# Fitting a helical minibinder to a peptidoglycan binding-like domain

The binder covered one face of a helix in the target, a peptidoglycan binding-like domain-containing protein. This surface mixed aromatic, aliphatic and charged side chains and was bordered by loops. All structures and binding effects described here were computed predictions, not experimental findings.

Target sequence: METPLPLTPAPEDPSPRAPGRPDPSQPGTPDPRLPEIPGTGVLRQGDSGHGVYELQVRLLQIPDIYSGGPIDGRYDTRLRAAVTLFQEQYGIRGDESGVYGDNTRFALMLRTK

Starting binder, 94 residues: MSPEELERIKRELREIFRELEEYEPELEEMAREARDNPRGRQLLRNLIAFSRFLMREYRESDGSDGELIYILYRLARILHDWVADLVRERRAAQ

Backbone model:
Amino acid sequence: METPLPLTPAPEDPSPRAPGRPDPSQPGTPDPRLPEIPGTGVLRQGDSGHGVYELQVRLLQIPDIYSGGPIDGRYDTRLRAAVTLFQEQYGIRGDESGVYGDNTRFALMLRTK
Amino acid sequence: MSPEELERIKRELREIFRELEEYEPELEEMAREARDNPRGRQLLRNLIAFSRFLMREYRESDGSDGELIYILYRLARILHDWVADLVRERRAAQ
């Protein structure tokens, strides 16, 4: 059974494995390796895991920031652009542009469910 | 987390999934109604797909990994609260 999130399968090269916890590199898979939950640490392009899933779901709630964006747990260039746009539209300071730091996280959580 | 807290979270998570399953046909209908809005249609399909993904991850867990269970619970709660709002707004518009 394929994961339901991506319809564009990435080649899954290494995995003749028994079922179990998915490899964090697989699309749609939570990444439990973050030390604290929720939203611990800074997230940036190249990151993956459950913190990125949360970021994606919350950004989709803000109009015209991440429209049509996937919920795949991957911080790609599209997500970085969305974070940058959110920071600019809401005047968020203190975090690097395109990086989901503590100030951006606070502002996003204040505005979403 | 304590065993009591883990069992409470699992009960809440199962309730959240039951509600998401109940919303799913309405989300599918909303997607069909969004004929002239392909981004909105894709959003609704992605929410349904994500809901099913979380349920699958829970079913495939052994239920004793408190960190994984809490992650699933947190994501499912965020999704549920948003989906419930979308459904409420649709019903109010009818």

Two binder helices formed the starting interface. From helix 2, L43 met target L60, F50 lay against target Y53, V57 and I71, and F53 touched target Y53. From helix 3, Y70 and I71 reached target I37, while L75, I78 and W82 ran along the target helix from Y53 to Q61. Binder R74 and D85 formed salt bridges with target E54 and K113, respectively.

Each design was made from the best one so far, called the parent. Edits always refer to binder residues.

## 1. L68M and L75N

Relative to the parent, L68M with L75N was predicted to bind far worse. L68 had no steady target contact, whereas L75 had rested on target Y53 and E54. The new design could not be placed reliably. Burying a polar amide at position 75 was a plausible cause, although the edits were not separated.

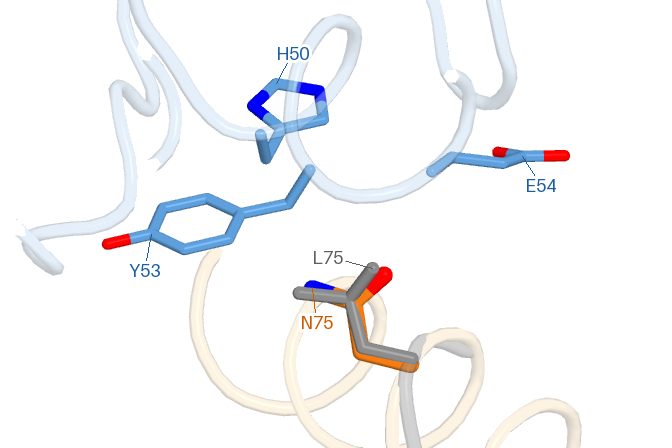
L75N laid onto the parent's pose near target H50, Y53 and E54, with the old side chain gray, the new one orange and target residues blue. Here and below, any dashes link polar atoms that lie close in one sampled model; the text goes by what most predictions agree on, which may be fewer bonds.

## 2. F50L and D85N

The binder with F50L and D85N was a much weaker predicted hit than the parent, with no convincing pose. Leucine removed the ring that had met target Y53, V57 and I71, and asparagine removed the charge paired with target K113. Either loss could have mattered.

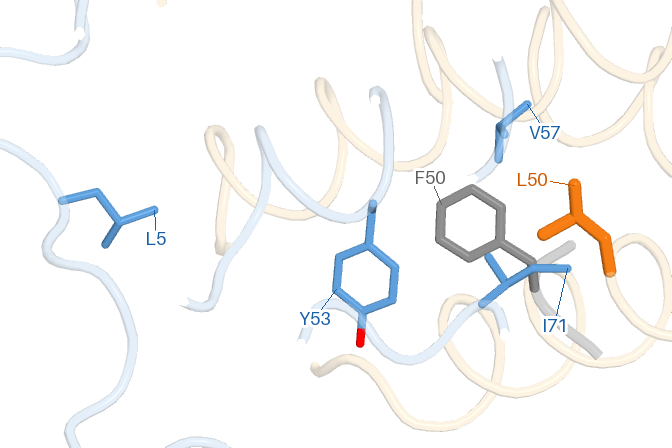
F50L beside target L5, Y53, V57 and I71.

## 3. F50Y

All told, the F50Y design was modelled to bind far more weakly, and its placement was uncertain. Tyrosine added only a hydroxyl, which suggested that the patch formed by target Y53, V57 and I71 lacked either room or a hydrogen-bond partner for it.

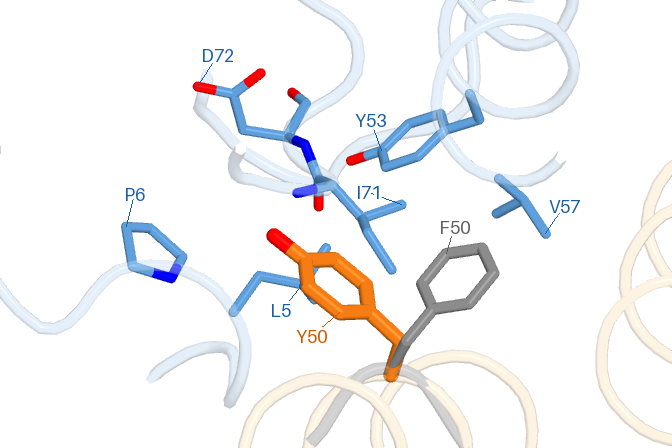
F50Y laid onto the parent's pose near target Y53, V57, I71 and D72.

## 4. F50T

F50T sharply weakened predicted affinity. No dependable pose remained. Small, polar threonine probably could not span target Y53, V57 and I71 as the phenyl ring had.

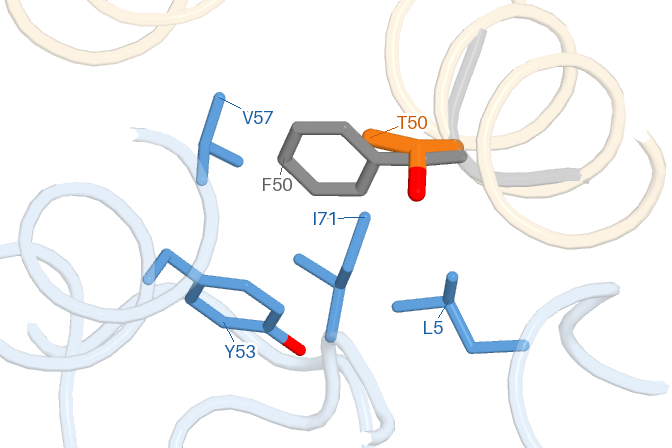
F50T laid onto the parent's pose near target L5, Y53, V57 and I71.

## 5. L43I and W82E

Compared with the parent, L43I with W82E was expected to bind far worse. L43 had touched target L60, and W82 had covered target V57, L60 and Q61; the new contacts could not be assigned. Trading a broad ring for a carboxylate beside nonpolar residues seemed costly, but L43I may have contributed.

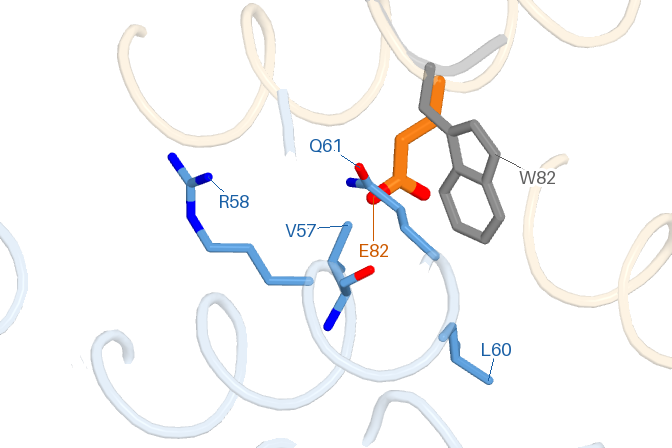
W82E laid onto the parent's pose near target V57, R58, L60 and Q61.

## 6. I71T

With I71T, the binder was a far weaker computed hit and had no well-defined placement. Binder I71 had nestled against target P32, I37 and H50. Threonine offered less hydrocarbon and added a hydroxyl, probably a poor match for that largely nonpolar corner.

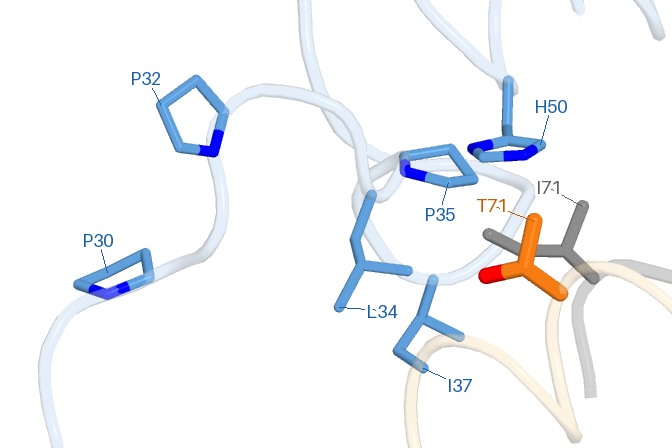
I71T beside target P32, I37 and H50.

## 7. I71N and R74D

Overall, the I71N and R74D design was predicted to bind much more weakly, and no reliable complex emerged. Asparagine brought polarity to the same corner, while aspartate put a negative charge where arginine had paired with target E54. Both were plausible liabilities. The starting design remained the parent.

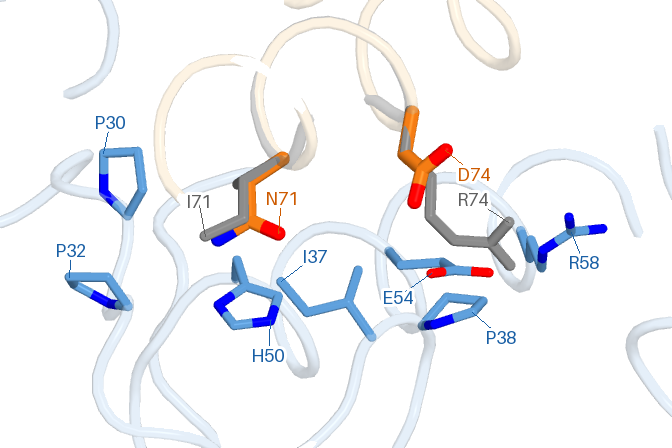
I71N and R74D laid onto the parent's pose near target P32, I37, H50 and E54.

## 8. R39K and I71P

Together, R39K and I71P improved predicted affinity, and both were carried forward. The binder shifted, and K39 settled against target S67, which arginine had only grazed. P71 kept the contact with target H50 but exchanged target P32 and I37 for P38. Compact, nonpolar proline may have suited the new seating, despite its tendency to disturb helices, but neither edit could be credited alone.

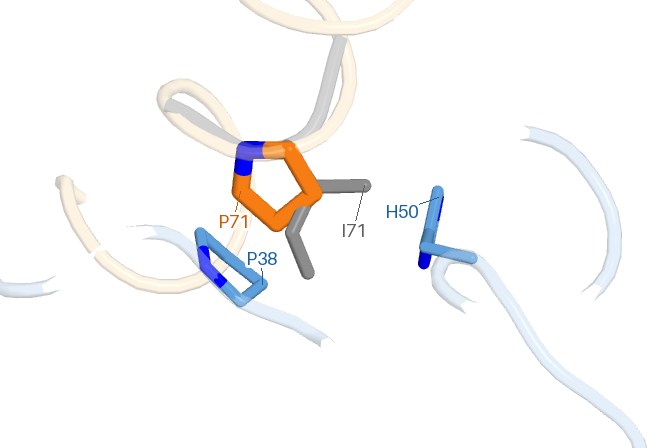
I71P near target P38 and H50, with the old binder laid onto the new pose.

## 9. Y73W and L75D

Relative to the new parent, Y73W with L75D was computed to bind far worse, leaving the pose unresolved. Y73 had made no consistent target contact, but L75 had lain against target H50, Y53 and E54. Aspartate was the likelier culprit, since it would bury a negative charge beside that glutamate.

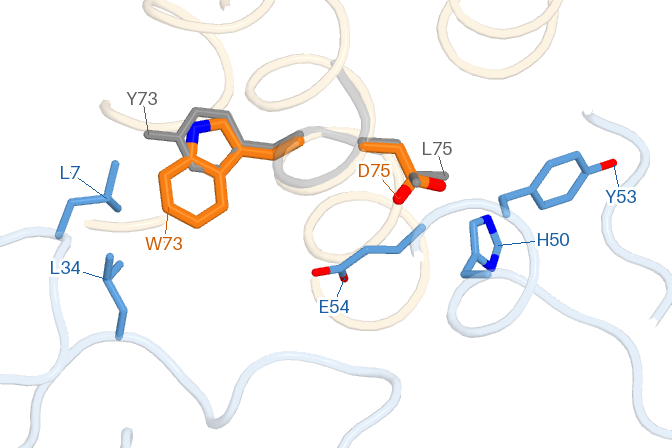
L75D and Y73W laid onto the parent's pose near target L7, L34, H50, Y53 and E54.

## 10. G40R and Q42R

The binder with G40R and Q42R was a stronger predicted hit and became the parent. Neither helix 2 position had engaged the target steadily before. In a shifted pose, R42 leaned on target G68 and hydrogen-bonded to its backbone, probably helped by arginine's reach. R40 still had no lasting contact, though replacing glycine may have steadied the helix. Their contributions were not separated.

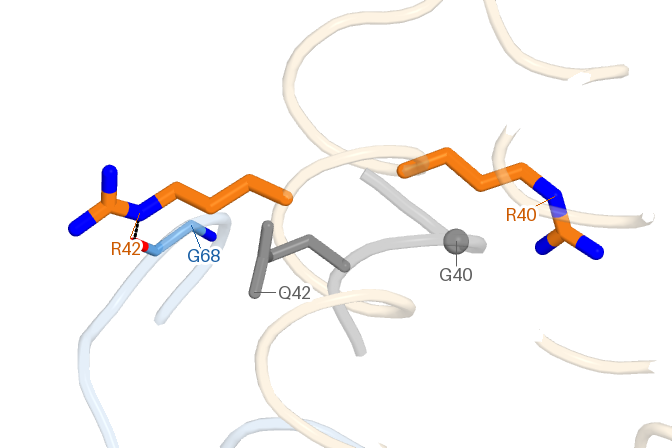
Q42R and G40R shown with target G68.

## 11. L75V

All told, the L75V design was modelled to bind more strongly, and the edit was kept. Valine touched the same target residues as leucine: H50, Y53 and E54. The pose moved, however, so that binder E57 gained a hydrogen bond to target H50 and binder I78 reached target V57. Binder R74 also escaped a close approach to the like-charged target R58.

In exchange, binder K39 and R42 stopped packing against target S67 and G68, respectively. A shorter side chain that stayed nonpolar apparently let the helices fit together more favorably.

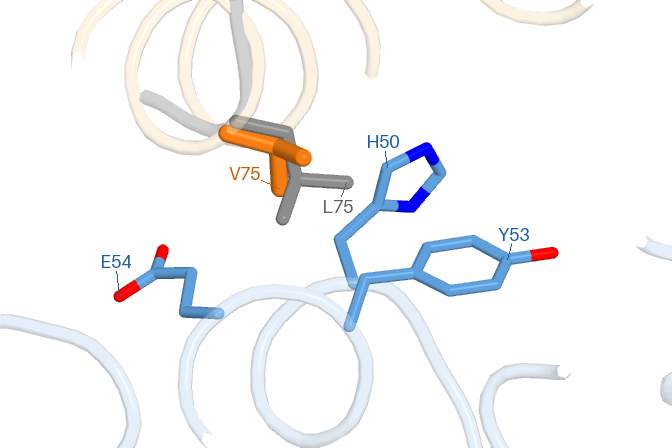
L75V near target H50, Y53 and E54, with the old binder laid onto the new pose.

## 12. V75E

V75E greatly weakened predicted affinity. The binder lost its defined placement, probably because glutamate was hard to bury against target H50 and Y53 and was repelled by target E54. This single edit supported the earlier suspicions about asparagine and aspartate here.

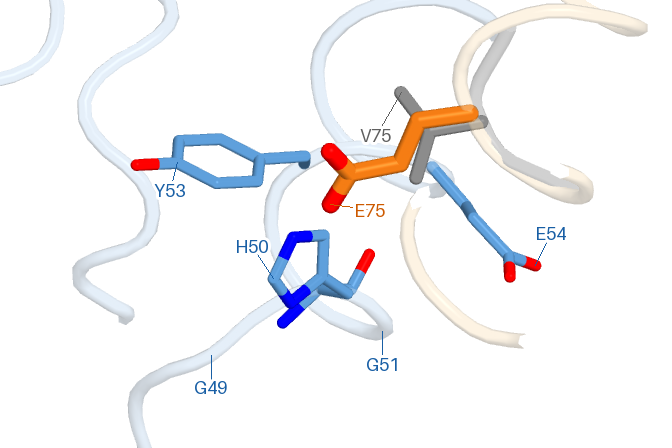
V75E laid onto the parent's pose near target H50, Y53 and E54.

## 13. I78W

Against the parent, I78W was expected to bind far worse. I78 had fitted against target E54, V57 and R58, whereas tryptophan gave no trustworthy arrangement. Its double ring was probably too bulky for the middle of the interface.

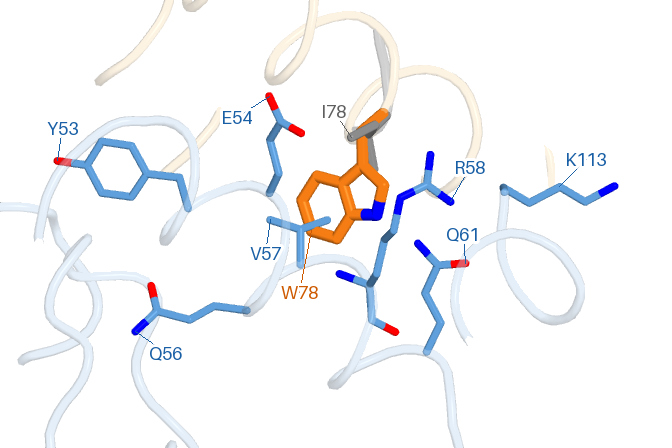
I78W laid onto the parent's pose near target E54, V57, R58 and Q61.

## 14. E28Q and P71I

The binder with E28Q and P71I was a much weaker modelled hit, without a clear pose. E28, in helix 1, had no regular target contact, while P71 had touched target H50. Isoleucine, accommodated at the start, may no longer have fitted after the pose shifts, although an indirect effect of E28Q remained possible.

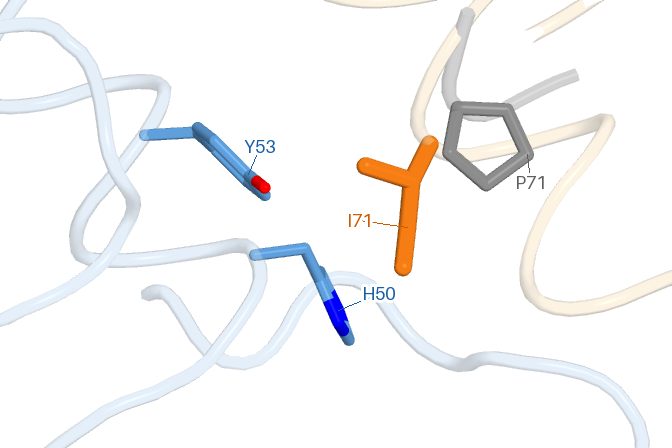
P71I beside target H50 and Y53.

## 15. L79F

On balance, the L79F design was predicted to bind more weakly. In helix 3, L79 had only brushed target V57. Phenylalanine made fuller contact, but the binder moved and its I78 lost contact with that same valine. The new interaction seemed to displace a more useful one.

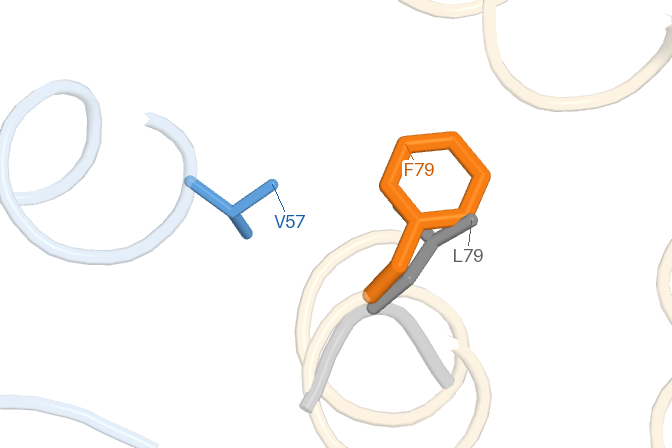
L79F beside target V57.

## 16. E28A and F50G

E28A with F50G severely reduced computed affinity, and the binder could not be positioned with confidence. E28 had no stable partner on the target, whereas glycine removed the whole side chain that had covered target Y53, V57 and I71. Given the earlier single edits at position 50, F50G was the likelier cause.

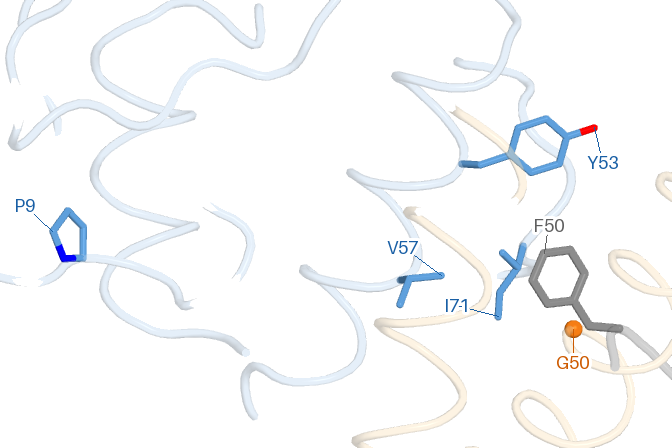
F50G beside target P9, Y53, V57 and I71.

## What the target wanted from a binder

Design 11 was the best overall, carrying R39K, G40R, Q42R, I71P and L75V. It was predicted to bind far better than the start, with a confidently modelled interface.

Final sequence: MSPEELERIKRELREIFRELEEYEPELEEMAREARDNPKRRRLLRNLIAFSRFLMREYRESDGSDGELIYPLYRVARILHDWVADLVRERRAAQ

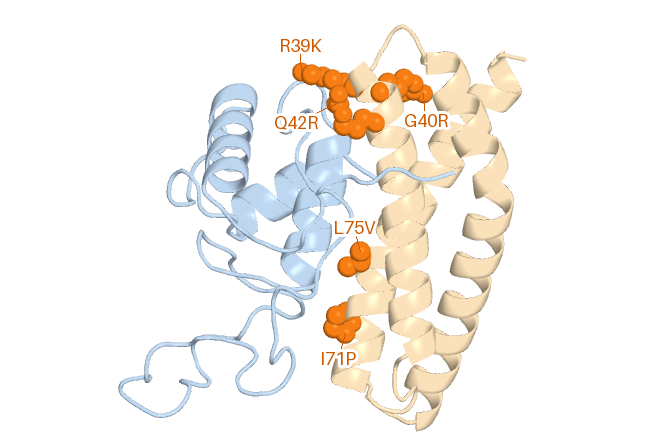
The final complex, with the target pale blue, the binder pale orange and side chains that differ from the start as orange spheres.

The predictions favored a closely fitted nonpolar strip along the target helix from H50 to Q61. On the binder, this meant phenylalanine at 50 against target Y53, V57 and I71, a small hydrophobe such as valine at 75, and isoleucine rather than tryptophan at 78. Proline at 71 and tryptophan at 82 also appeared favored, although that evidence came from paired edits. Binder L43 and F53 completed the strip.

Around it, the best model paired binder E57, R74 and D85 with target H50, E54 and K113, respectively, though none of these binder residues was edited alone. The predictions argued against small or hydroxyl-bearing side chains at binder position 50, polar ones at 71, polar or acidic ones at 75, and extra aromatic bulk at 78 or 79.